# Minibinder variants against a Verrucomicrobiota DUF4145 domain-containing protein

Target sequence: MEDPDFADIVTLICKEDPRFDRKAYDFVRLGLDHAVKELRNKDAARAEKSRHVSGAELLDGLRVYALDQFGPLTHTVLKAWGVTRCTHFGDIVFNLIEYNVFSKTESDQREDFSDIYDFETAFVKPFQPTKRSRPPGTSPSTEVLGAA

Starting binder sequence: SLLRVLKKMKKELEKMIKKAKDPEEKRRLKRIKKRVEEFIKVLEKGNASKAVLEKHYKNVAEAFWAAMEVITDPERMDLLIELFVDFVLAAIRQ

The two are predicted to dock like this:
């Protein structure tokens, strides 16, 4: 499934930092690649110069991408992986930087991956019934569940 | 590969369907299996457009979401989540 070199790297990372499931590393690697491509396509479409992508932008990109891929199951999946707050996404990113999976830019700081959104608000509340009008677990008919 | 993951899902869904006692749960699991079988056929032909592949991806995902509405057994729920995660990760790699 995974690239053999990546699988070996994640094995080493998980030995040193056992907080997160190895599948979380696979998701974050793929999700950030997608988020960066989406941001650069948006910049190009607006004829804007390519620029550094901030930690906050990456966190928002991961939020959107996770909802798009996992829908109403997003919080459950992330929690099973040990990921319950934005700083955990940051920890995963910096573990991948430490093992040379990602390049670090001069403006990338661990502190840039602060808790800019609450996981309950981001991943649970969009799927809760409002005024008890919707069955539990039913997705909203919204762009939150749109295509990747 | 996504095709290998879908074939594994089909086998695991068949086991779950045999064990399911609740008729609604069984119907939801069969719906996932149907969407998985449709996607397998499209991938085996090997000539589907990106739009067709994305449609089949969404059909499978939505069937999983619908099944999770009715599953109450924690072990069955964990297995379905594991299958869904593997499907999503395999699809992203394509």
């Amino acid at each position: 499934m995974e690239d053999p070199d990546f699988a070996d790297i994640v094995t080493l990372i998980c030995k040193e930092d056992p907080r997160f499931d190895r599948k979380a590393y696979d998701f974050v690697r793929l999700g950030l690649d997608h988020a960066v491509k989406e941001l650069r396509n948006k910049d190009a479409a607006r004829a804007e110069k390519s620029r550094h992508v901030s930690g906050a932008e990456l966190l928002d990109g991961l939020r959107v991408y996770a909802l798009d891929q996992f829908g109403p199951l997003t919080h459950t999946v992330l929690k099973a992986w040990g990921v319950t707050r934005c700083t955990h996404f940051g920890d995963i990113v910096f573990n991948l930087i430490e093992y040379n999976v990602f390049s670090k830019t001069e403006s990338d700081q661990r502190e840039d991956f602060s808790d800019i959104y609450d996981f309950e608000t981001a991943f649970v509340k969009p799927f809760q019934p409002t005024k008890r009008s919707r069955p539990p677990g039913t997705s909203p008919s919204t762009e939150v569940l749109g295509a990747a | 590969s996504l095709l290998r993951v879908l074939k594994k899902m089909k086998k695991e869904l068949e086991k779950m369907i045999k064990k399911a006692k609740d008729p609604e749960e069984k119907r939801r699991l069969k719906r996932i299996k149907k969407r998985v079988e449709e996607f397998i056929k499209v991938l085996e032909k090997g000539n589907a457009s990106k739009a067709v592949l994305e449609k089949h991806y969404k059909n499978v995902a939505e069937a999983f979401w619908a099944a999770m509405e009715v599953i109450t057994d924690p072990e069955r729920m964990d297995l379905l989540i594991e299958l869904f995660v593997d499907f999503v990760l395999a699809a992203i790699r394509q």

The site on this DUF4145 domain-containing protein combined helical residues, among them K23, D26, F27, L30, Y65, D68, Q69, F70, L73, V77 and W81, with loop residues M1, E2, G71 and P72. The 94-residue binder faced it with helices 3 and 4. All structures and outcomes here were computed rather than measured, and real binding may differ.

Each mutation was made in the binder and judged against the parent, meaning the best design up to that point.

## 1. M68A

Binder M68, in helix 3, rested against target L73. The prediction was that M68A may make the binder more potent, and it became the parent. Alanine still reached target L73, while the pose shifted and binder I81, F84 and V85 gained contacts with target L73, V77 and K23, respectively. The shorter side chain probably let helix 4 settle closer.

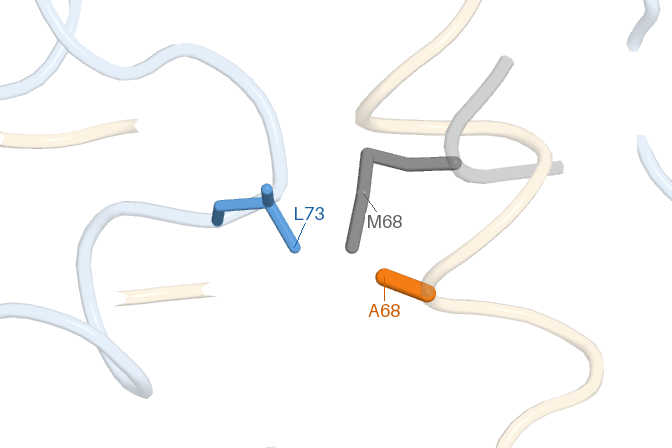
M68A beside target L73, with the old side chain in gray, the new one in orange and target residues in blue. The close-ups each come from a single predicted structure, whose polar contacts are dashed; the text follows the consensus of the predictions, so the two can differ.

## 2. Y57R

Binder Y57, in helix 3, hydrogen-bonded to the backbone of target Q69. Predicted binding strength for Y57R was higher than for the parent, and the mutation was carried forward. The pose moved again, with arginine only grazing target D68 and Q69. A positive charge suits the acidic D68, but so faint a contact suggested that removing tyrosine mattered more.

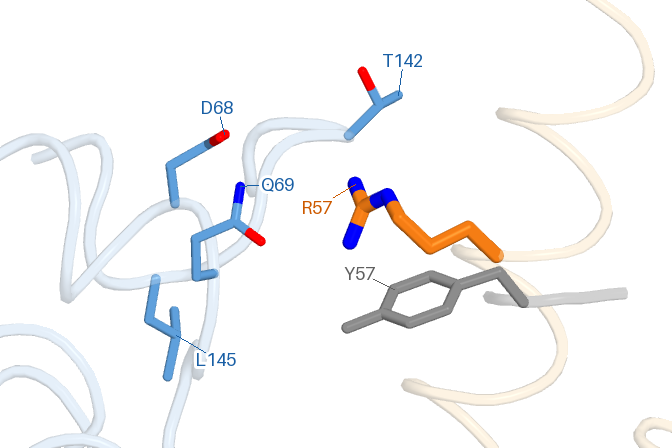
Y57R with target D68, Q69, T142 and L145.

## 3. I81V

Binder I81, in helix 4, lay against target L73, T76 and V77. Expected affinity was unaltered by I81V, so the parent stayed. Valine, one carbon smaller, lost target L73 and merely brushed T76 and V77, implying that close packing here contributed little.

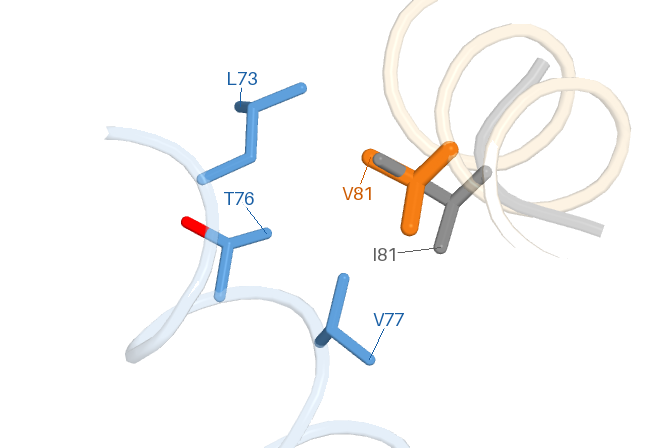
I81V with target L73, T76 and V77.

## 4. R57P

Binder R57 sat just within reach of target D68 and Q69. The modelled interface for R57P was likely as good as the parent's, and arginine was retained. Proline made no lasting target contact and generally fits helices poorly. Its tolerance supported the idea that the earlier gain came from losing tyrosine.

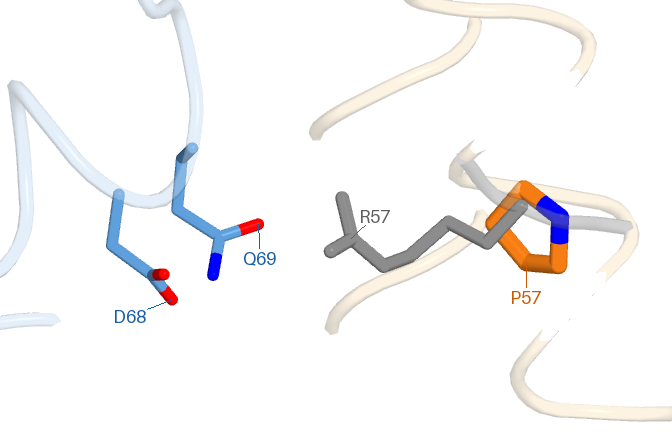
R57P with target D68 and Q69.

## 5. S1Y

Binder S1, in the loop at the start of the chain, made only glancing contact with target M1. S1Y was predicted to leave the binder far less potent than the parent and was dropped. Tyrosine found no stable partner on the target, and the contacts did not explain so large a loss.

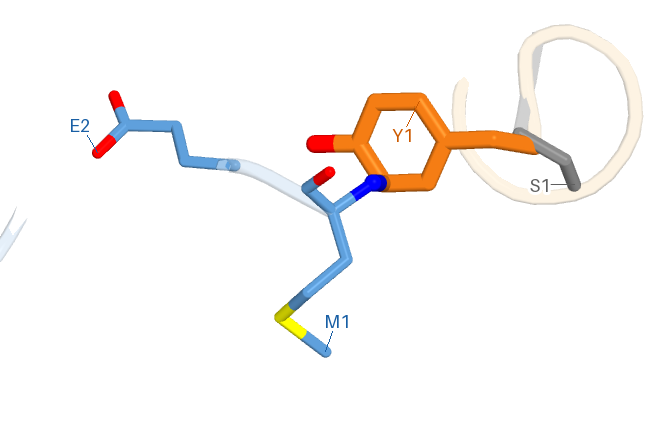
S1Y with target M1 and E2.

## 6. R93V

Binder R93, in helix 4, formed a salt bridge with target D26, hydrogen-bonded to the M1 backbone and touched M1 and L30, but also lay near the target's positive R29. Computed binding strength for R93V seemed level with the parent, which was kept. Valine held only the contact with target L30. Relief from charge repulsion may have offset the lost polar bonds.

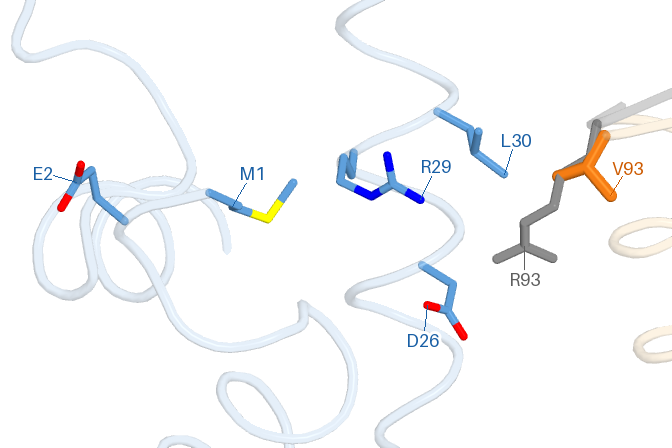
R93V with target M1, E2, D26, R29 and L30.

## 7. V5A

Binder V5, in helix 1, had no persistent contact with the target. Predicted affinity for V5A was unchanged, and the parent stood. Alanine made no such contact either, as might be expected for a small trim outside the binding helices.

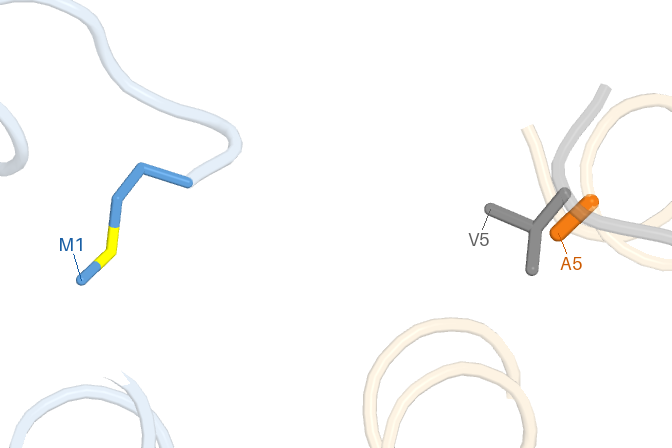
V5A with target M1.

## 8. W65R

Binder W65, in helix 3, spread across target F70, G71, P72 and L73 and hydrogen-bonded to the F70 backbone. The computed interface for W65R was likely worse than the parent's, so tryptophan stayed. Arginine touched only target P72. A flexible, charged side chain was probably a poor match for this largely nonpolar turn.

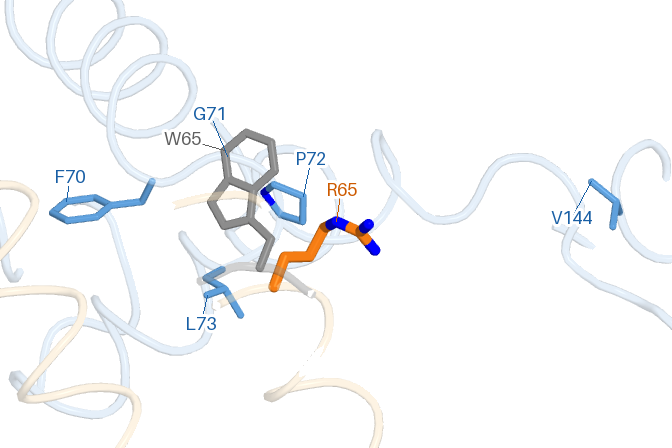
W65R with target F70, G71, P72 and L73.

## 9. L89Y

Binder L89, in helix 4, leaned on target K23 and F27. L89Y was expected to leave the binder about as potent as the parent and was not adopted. Tyrosine hydrogen-bonded to the backbone of target K23 and F27 and packed against K23, D26, L30 and W81. However, binder W65, V85 and V88 each lost a contact, which may have cancelled the local gain.

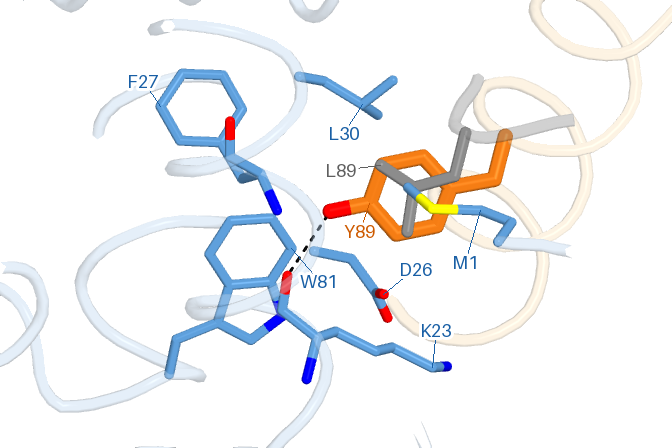
L89Y with target K23, D26, F27, L30 and W81.

## 10. V88F

Binder V88, in helix 4, nestled against target Q69 and F70. Modelled binding strength for V88F was far lower than for the parent, and the mutation was discarded. Phenylalanine kept both partners and reached target F27, but binder L89 lost F27 and binder I92 lost target Y65 and Q69. The ring apparently needed more room than the site offered and displaced its neighbors.

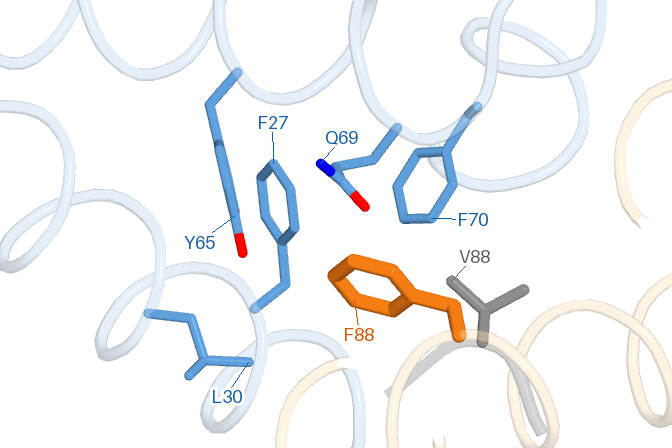
V88F with target F27, L30, Y65, Q69 and F70.

## 11. F84H

Binder F84, in helix 4, contacted target F70 and L73. F84H fell in the same predicted affinity class as the parent, which remained in place. Histidine kept target F70 but not L73, and among other rearrangements binder R57 gained a salt bridge with target D68. A smaller, more polar ring seemed adequate, perhaps helped by that charge pair.

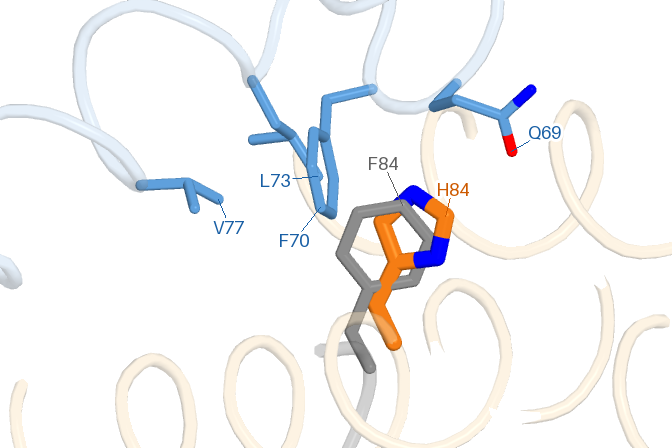
F84H with target Q69, F70, L73 and V77.

## 12. I92G

Binder I92, near the end of helix 4, packed against target L30, Y65 and Q69. The predicted interface for I92G was likely better than the parent's, and this design became the new parent. Glycine barely reached target L30 and Y65, but binder R57 and K58 both formed salt bridges with target D68, although binder E54 also came near that like charge. Removing bulk from helix 4 may have allowed helix 3 to engage the acidic residue.

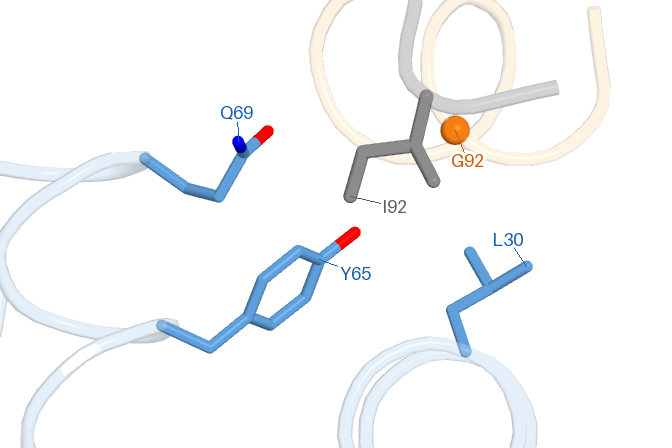
I92G with target L30, Y65 and Q69.

## 13. R93N

In this parent, binder R93 touched target E2 and paired with the charge of D26. R93N was predicted to leave potency about the same, so arginine was kept. Asparagine hydrogen-bonded to target D26 and R29 and rested on L30. Together with the valine result, this suggested that the salt bridge was dispensable.

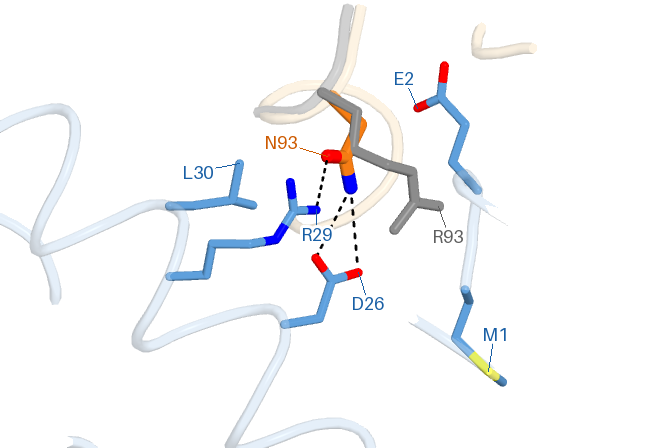
R93N with target M1, E2, D26, R29 and L30.

## 14. W65Q

Binder W65 now covered target F70, G71 and P72, still with its hydrogen bond to the F70 backbone. Expected binding strength for W65Q seemed level with the parent, which was retained. Glutamine touched only target P72, and binder K58 lost its salt bridge. Arginine had kept the same lone contact yet fared worse, so its charge or length may have mattered more than the missing ring, though the parents differed.

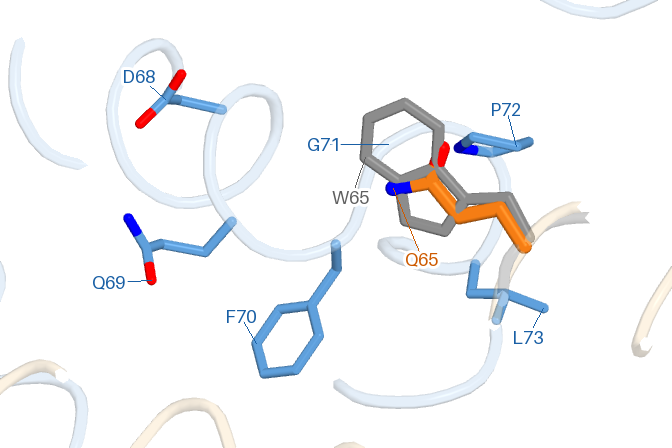
W65Q with target D68, Q69, F70, G71, P72 and L73.

## 15. R57Y

Binder R57 formed a salt bridge with target D68, and R57Y put the starting residue back. Predicted affinity was compromised, and the parent stayed. Tyrosine hydrogen-bonded to target Q69 and packed against it, giving up the pairing with D68. Since proline had earlier matched arginine, the loss may have reflected an awkward fit of tyrosine as well as the missing charge.

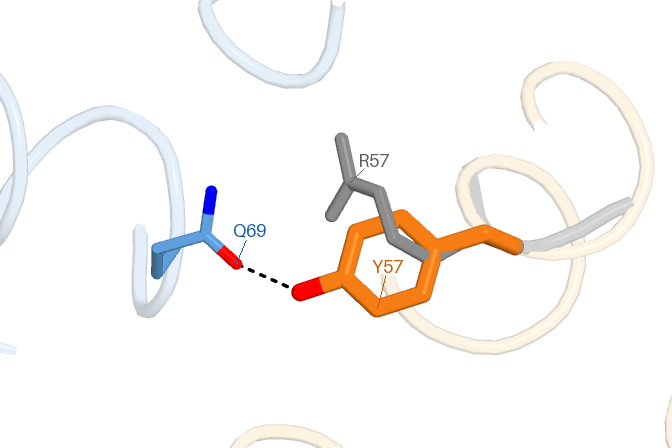
R57Y with target Q69, the old binder superimposed on the new pose.

## 16. I81V

Binder I81 packed only against target L73 when I81V was tried in the parent carrying G92. The modelled interface was likely equal to the parent's, and isoleucine remained. Valine just skimmed target V77, again suggesting that little depended on the extra carbon.

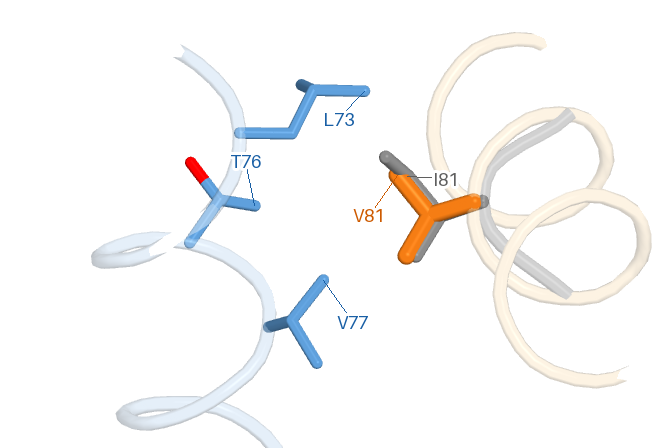
I81V with target L73, T76 and V77.

## 17. V88G

Binder V88 still sat against target Q69 and F70. In the prediction, V88G made the binder less potent than the parent, and it was set aside. Glycine hardly met either residue, and the pose shifted. Alongside the phenylalanine result, this pointed to a space suited to a compact side chain, though glycine may also have loosened the helix.

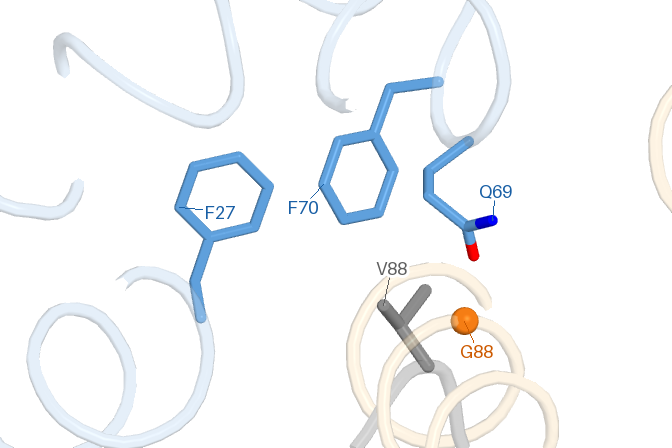
V88G with target F27, Q69 and F70.

## The best design

The best design came from design 12 and carried M68A/Y57R/I92G. Its predicted binding was far better than that of the start, and its interface was modelled with confidence.

Final binder sequence: SLLRVLKKMKKELEKMIKKAKDPEEKRRLKRIKKRVEEFIKVLEKGNASKAVLEKHRKNVAEAFWAAAEVITDPERMDLLIELFVDFVLAAGRQ

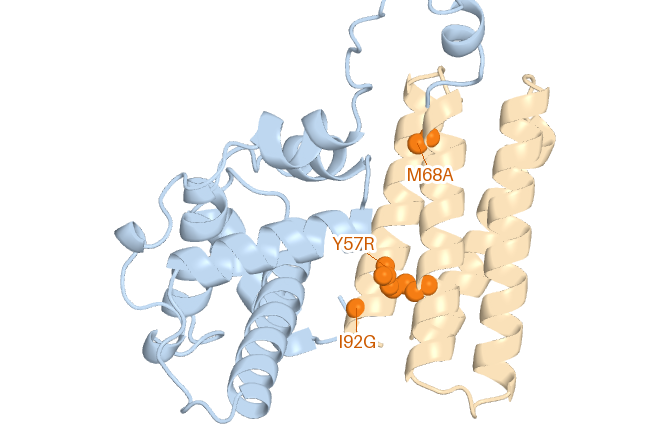
The whole final complex, with the target in pale blue, the binder in pale orange and side chains that differ from the start as orange spheres.

## What this target wants from a binder

The predictions favored a mostly nonpolar binder face, with A68, I81, F84, V85, V88 and L89 covering target F27, F70, L73, V77 and W81. Charge pairs bordered it: binder R57 and K58 with target D68, binder D86 with target K23, and binder R93 with target D26. Binder positions 58, 85 and 86 were never varied, so their importance was untested.

Size appeared to matter most at binder position 88, where valine outperformed both glycine and phenylalanine. Small residues were favored at 68 and 92, apparently because they let other parts of the binder engage. Position 65 accepted tryptophan or glutamine, and 81, 84, 89 and 93 tolerated the alternatives tried without a predicted gain.

The predictions argued against tyrosine at binder positions 1 and 57, arginine at 65, and either a large ring or no side chain at 88. Extra contacts at a single residue were a poor guide, and the favored designs seemed to be those in which both helices sat well on the target together.